# Redesigning an antibody Fv against a dinitrogenase iron-molybdenum cofactor protein

The target is the protein annotated as dinitrogenase iron-molybdenum cofactor, from the Terrabacteria group.

Target sequence: MRYAIAANGSDVAPHFGRCERYVIVDIANGAEVAREELANPGHEPGLLPRLLNEEGVAYVVAGGAGPRAVNLLAEMNMGIFVGISGSIDEAIERIIKGELEPGESTCEH

Starting Fv, numbered sequentially along each chain: VH: EVKLQESGGGLVQPGGSLKLSCATSGFDFSSYAMYWVRQTPEKRLEWVAYIRADGSGAYYPDTVKGRFTISRDNAKNTLYLQMSRLKSEDTAMYYCARRNEHLALDYWGQGTTVTVSS VL: DIVLTQSPSSLSASLGDTITITCHASQNIYYMLSWYQQKPGNIPKLLIYKASDLHTGVPSRFSGSGSGTGFTLTISSLQPEDIATYYCQQYLSKPRTFGGGTKLEIK

All structures and binding outcomes here are computed predictions, with nothing measured in the lab.

## 1. VH Arg52Asn

In CDR-H2, VH Arg52 forms a salt bridge with target Glu55 and hydrogen-bonds to the backbone of Glu54 and Glu55, but lies against the like-charged Arg2. Does Arg52Asn make the complex less stable? No, predicted stability is about the same, and the starting design remains the parent.

Asn52 only packs against Arg2, which loses its bonds to VH Asp54 and Ser56. Relief from repulsion may offset the losses.

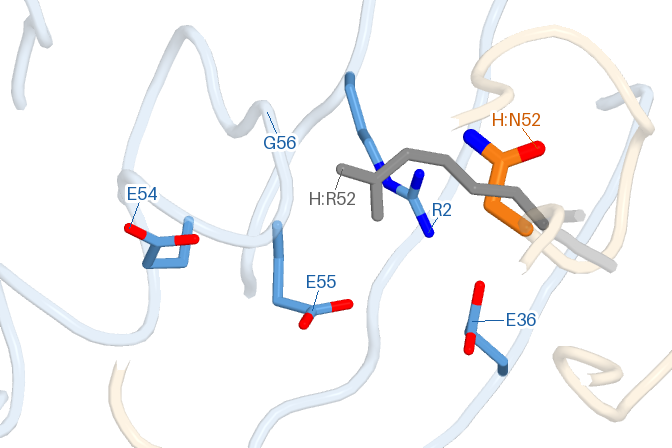
VH Arg52Asn near target Arg2, Glu54 and Glu55, with the old side chain gray, the new one orange and target residues blue. Each close-up shows one of several predicted models, with close polar atoms joined by dashes; the text counts only contacts that most of the models share.

## 2. VH Ser56Thr

VH Ser56, also in CDR-H2, hydrogen-bonds to target Arg2. Does the Ser56Thr variant outperform the parent? No, they are predicted to bind alike, so serine stays.

Threonine keeps the hydroxyl and the bond, and its extra methyl seems to add little.

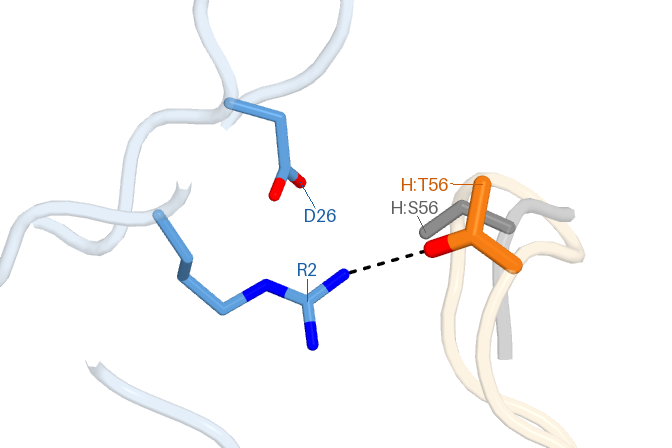
VH Ser56Thr with target Arg2 and Asp26.

## 3. VL Met32Ile

VL Met32 in CDR-L1 rests on Leu47 and Leu51 of a target helix. Does the Met32Ile variant bind less well? No, it is predicted to bind better and becomes the parent.

Ile32 packs against Leu47 alone, so added contact is not the explanation. A stiffer, branched side chain may lose less freedom on settling against this hydrophobic patch.

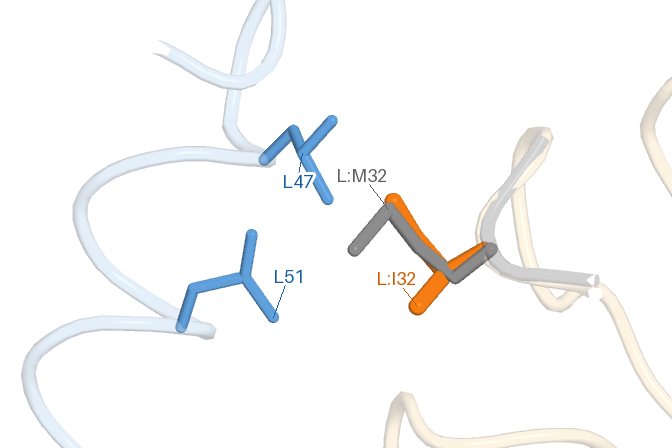
VL Met32Ile with target Leu47 and Leu51.

## 4. VL Tyr91Arg

VL Tyr91 in CDR-L3 only grazes target Leu51. Does Tyr91Arg compromise binding? Yes, predicted binding is far worse, and tyrosine stays.

Arg91 gains a salt bridge with target Glu55, which makes the result hard to explain from contacts. The ring may support the binder's own loops, or a charge may be costly so near the target's leucine.

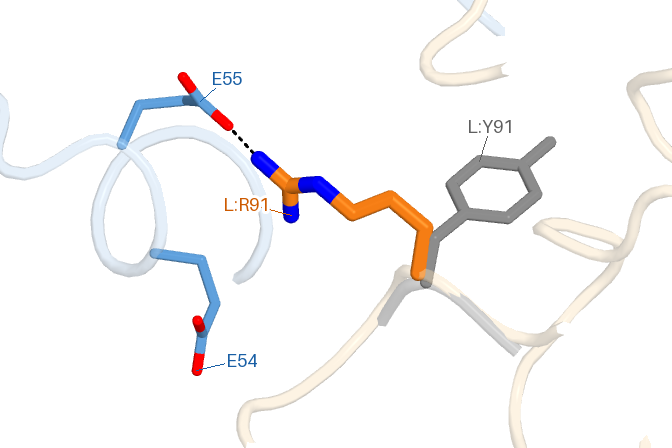
VL Tyr91Arg with target Glu54 and Glu55.

## 5. VH Glu101Ser

VH Glu101 in CDR-H3 makes a backbone-to-backbone hydrogen bond with Ala39 on a target strand. What is the verdict on Glu101Ser? It is predicted to be neutral, and the parent is unchanged.

Ser101 keeps that bond and packs against target Glu37. A backbone link needs no particular side chain, which probably explains the tolerance.

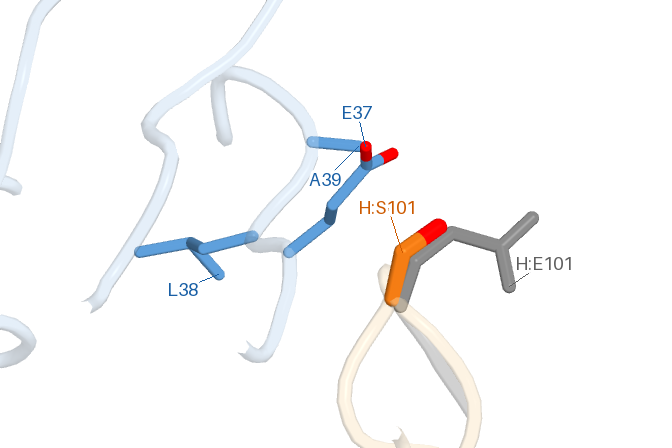
VH Glu101Ser with target Glu37, Leu38 and Ala39.

## 6. VL Tyr30Arg and VL Lys94Ala

VL Tyr30 in CDR-L1 lies against target Glu44 and Leu47. VL Lys94 in CDR-L3 holds target Glu54 through a salt bridge and a hydrogen bond to its backbone. Do Tyr30Arg and Lys94Ala destabilize the complex? Yes, it is predicted to be much less stable, and both are dropped.

The binder has no reliable modelled position, so new contacts cannot be read. An aromatic surface and a charge pair disappear together, and their shares of the loss are unknown.

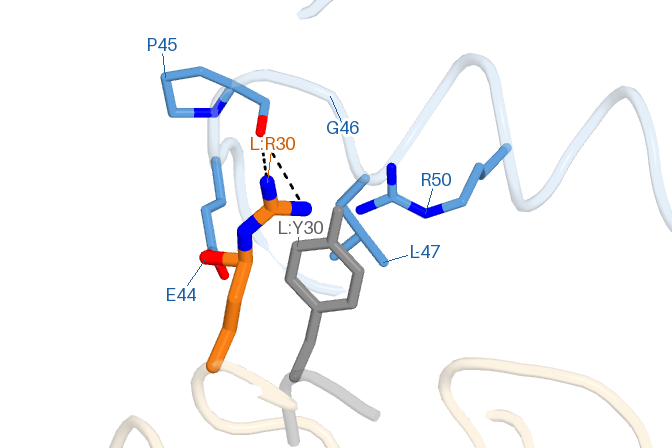
VL Tyr30Arg with target Glu44, Leu47 and Arg50.

## 7. VL Arg96Thr

VL Arg96 in CDR-L3 also forms a salt bridge with target Glu54. Does the Arg96Thr variant outperform the parent? No, its predicted binding is weaker, so arginine stays.

Thr96 makes no lasting contact, and the VH Ala33 backbone loses a hydrogen bond to target Glu36. The salt bridge appears useful in this parent.

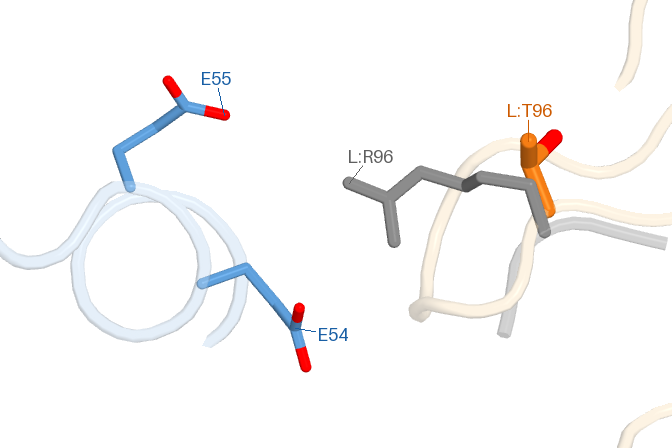
VL Arg96Thr with target Glu54 and Glu55.

## 8. VH Arg99Trp

VH Arg99 in CDR-H3 forms salt bridges with target Glu36, on a strand, and Glu55, on a helix. Does the Arg99Trp variant bind less well? Yes, far less well in the prediction, and it is discarded.

No dependable arrangement of the complex emerges. A bulky, neutral ring probably crowds the site while leaving the glutamates without their shared positive partner.

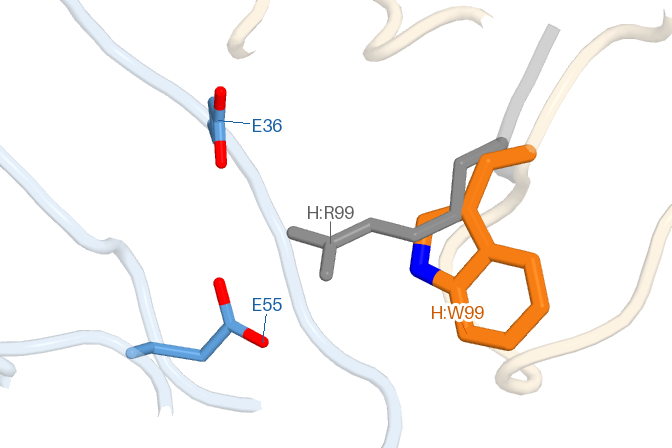
VH Arg99Trp with target Glu36 and Glu55.

## 9. VL Tyr30Ser

The ring of VL Tyr30 covers target Glu44 and Leu47. Does Tyr30Ser compromise binding? Yes, predicted binding weakens, and tyrosine is retained.

Ser30 hardly reaches either residue, and a new hydrogen bond from VL Tyr31 to the target His43 backbone does not compensate. The spot where this target loop meets the helix seems to suit a broad aromatic side chain.

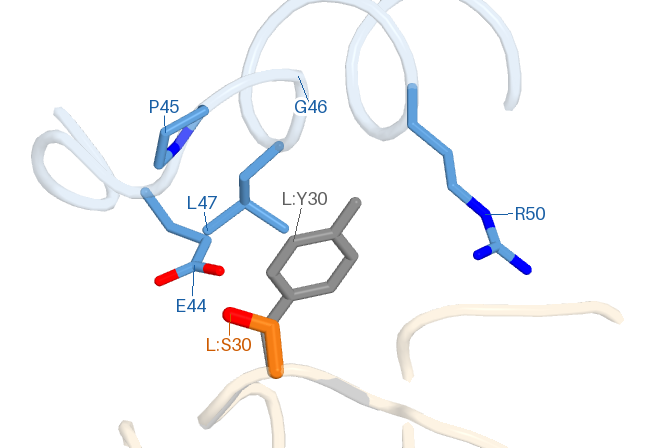
VL Tyr30Ser with target Glu44, Pro45 and Leu47.

## 10. VH Ala33Met and VH Arg52Val

VH Ala33 in CDR-H1 hydrogen-bonds through its backbone to target Glu36, while VH Arg52 contacts target Arg2, Glu54 and Glu55. What is the verdict on Ala33Met with Arg52Val? The pair is predicted to be detrimental and is not kept.

Met33 loses the hydrogen bond and merely brushes Glu36 and Glu55, while Val52 packs only against Arg2. Nonpolar side chains may suit this charged area poorly, though either replacement could be responsible.

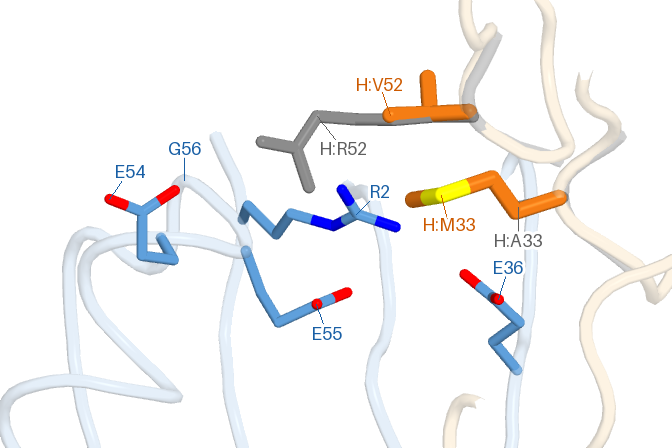
VH Ala33Met and Arg52Val with target Arg2, Glu36, Glu54 and Glu55.

## 11. VH Arg52Asn and VH Glu101Ser

VH Arg52 still sits between target Arg2 and Glu55, and VH Glu101 pairs with the target Ala39 backbone. Do Arg52Asn and Glu101Ser together make the complex less stable? No, predicted stability rises, and this variant becomes the parent.

Asn52 packs against Arg2, and Ser101 keeps the backbone bond while touching target Glu37. Each was neutral alone, though Arg52Asn was tested before VL Ile32 arrived. Removing a positive charge near Arg2 and a negative one near Glu37 may give small benefits that add up.

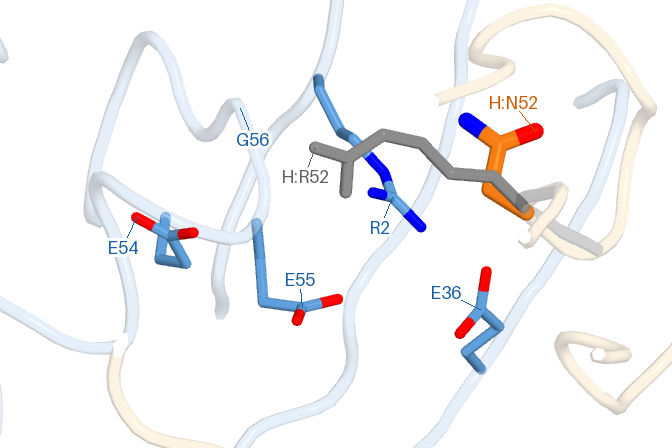
VH Arg52Asn with target Arg2, Glu54 and Glu55.

## 12. VH Asp54Ser

In this parent, VH Asp54 of CDR-H2 lies against target Val33, Ala34 and the like-charged Asp26. Does the Asp54Ser variant outperform the parent? Yes, it is predicted to bind better and takes over as parent.

Ser54 hydrogen-bonds to Asp26, as VH Ser56 now does, and still touches Val33. Removing the repulsion between aspartates is the likely benefit, and it comes even though VL Arg96 loses its salt bridge with target Glu54.

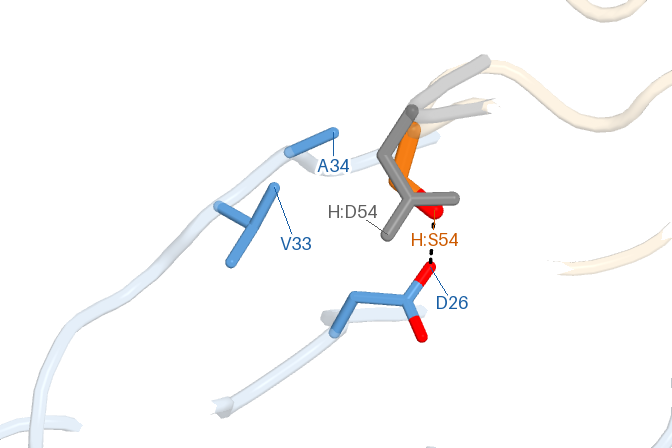
VH Asp54Ser with target Asp26, Val33 and Ala34.

## 13. VH Leu103Ile and VL Ile32Ala

VH Leu103 in CDR-H3 rests on target Leu38, and VL Ile32 on target Leu47. Does the variant with Leu103Ile and Ile32Ala bind less well? Yes, predicted binding falls, and neither is kept.

Ile103 retains Leu38 and reaches target Leu51, but Ala32 has no consistent contact. Lost packing against Leu47 is a plausible cause, although the replacements are not tested separately.

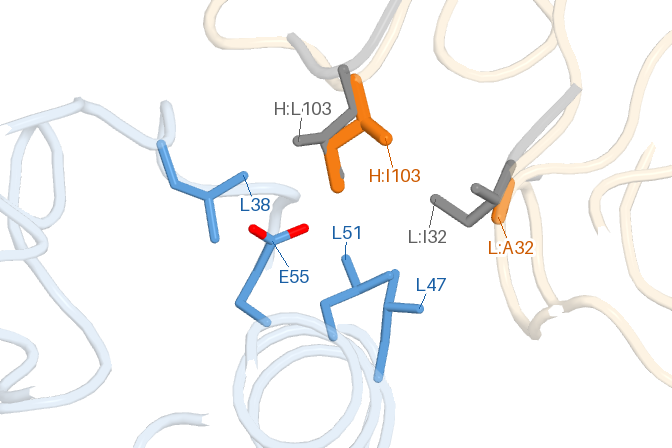
VH Leu103Ile and VL Ile32Ala with target Leu38, Leu47 and Leu51.

## 14. VH Ser54Val and VH Ser101Lys

VH Ser54 hydrogen-bonds to target Asp26 and touches Val33, while VH Ser101 contacts target Glu37 and the Ala39 backbone. Do Ser54Val and Ser101Lys compromise binding? Yes, the prediction is worse, so both serines stay.

Val54 packs against Asp26 and Ala34, and Asp26 loses its hydrogen bonds to VH positions 54 and 56. Lys101 keeps the backbone bond but forms no salt bridge with Glu37. Pressing a nonpolar group against a carboxylate may be costly, but the lysine could also contribute.

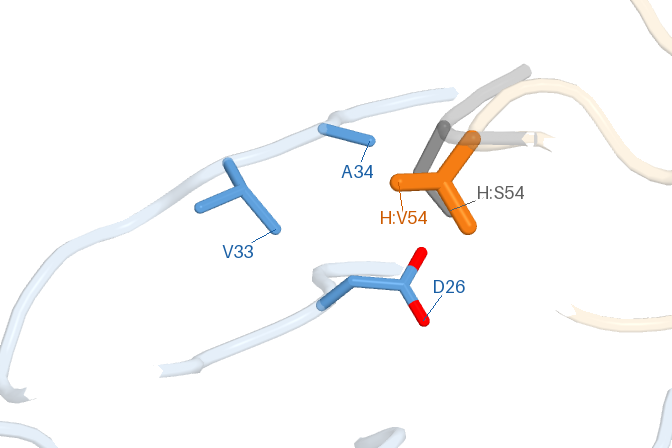
VH Ser54Val with target Asp26, Val33 and Ala34.

## 15. VH Ser54Gly

VH Ser54 offers its hydroxyl to target Asp26 and sits against Val33. What is the verdict on Ser54Gly? It is neutral in the prediction, and serine remains.

Gly54 makes only glancing contact, while VL Arg96 regains its salt bridge with target Glu54. Being small and uncharged at VH position 54 appears to matter more than the hydrogen bond.

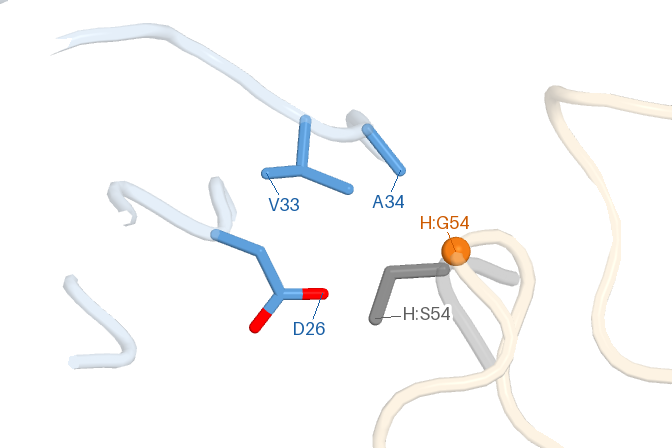
VH Ser54Gly with target Asp26, Val33 and Ala34.

## 16. VL Tyr91Phe

VL Tyr91 has no persistent target contact in this parent. Does Tyr91Phe make the complex less stable? No, computed stability is about the same, and the parent stands.

Phe91 just grazes target Leu51. The hydroxyl looks dispensable, and the contrast with arginine suggests that the uncharged ring is what counts.

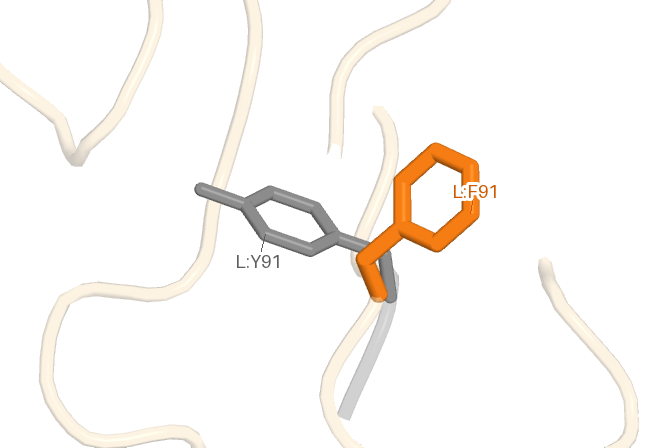
VL Tyr91Phe, with no target residue close enough to be drawn.

## 17. VL Arg96Thr

VL Arg96 now only brushes target Glu55. Does the Arg96Thr variant outperform the present parent? No, they are predicted to perform alike, and arginine stays.

Thr96 again makes no lasting contact. The same replacement hurt in trial 7, probably because that parent had a salt bridge to lose and this one does not.

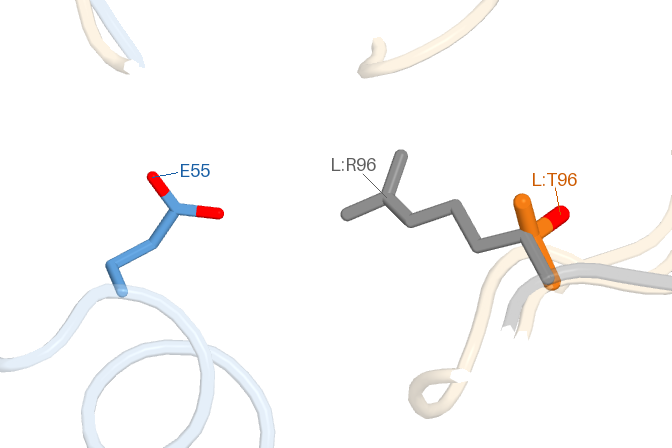
VL Arg96Thr with target Glu55.

## What this target wants from a binder

The best design comes from trial 12 and carries VH Arg52Asn, Asp54Ser and Glu101Ser with VL Met32Ile. Its interface is modelled with confidence, and it is predicted to bind far better than the starting Fv.

Final sequence: VH: EVKLQESGGGLVQPGGSLKLSCATSGFDFSSYAMYWVRQTPEKRLEWVAYINASGSGAYYPDTVKGRFTISRDNAKNTLYLQMSRLKSEDTAMYYCARRNSHLALDYWGQGTTVTVSS VL: DIVLTQSPSSLSASLGDTITITCHASQNIYYILSWYQQKPGNIPKLLIYKASDLHTGVPSRFSGSGSGTGFTLTISSLQPEDIATYYCQQYLSKPRTFGGGTKLEIK

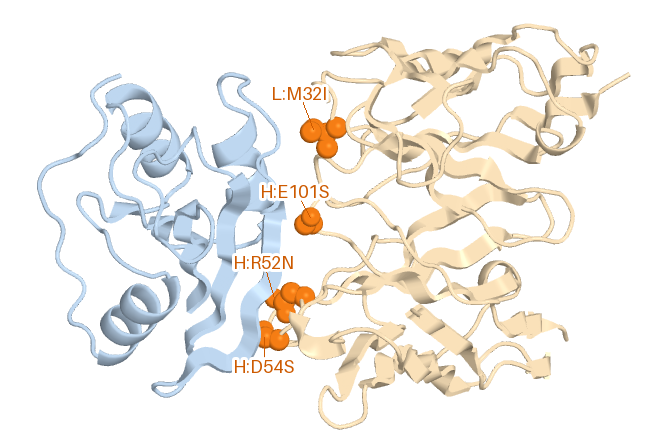
The final complex, with the target pale blue, the binder pale orange and side chains that differ from the start as orange spheres.

The predictions favor a positive charge at VH Arg99, between target Glu36 and Glu55. VL Lys94 supplies another against target Glu54, though it was never replaced alone. VL Arg96 seems to matter only when it forms its salt bridge.

Around target Leu47, they favor an aromatic ring at VL position 30 and isoleucine at VL 32. VL Tyr31 adds contacts with target Pro41, Glu44 and Leu47, and VH Leu103 covers target Leu38. VL position 91 accepts tyrosine or phenylalanine.

Along the target's strands, they favor small, uncharged residues: serine or glycine at VH 54 and serine or threonine at VH 56. Asparagine at VH 52 is favored together with serine at VH 101, whose backbone pairs with target Ala39.

The predictions argue against an acid facing target Asp26, a bulky neutral replacement for VH Arg99, shrinking VL Tyr30, and giving up the ring at VL 91 for arginine, even with a salt bridge in return.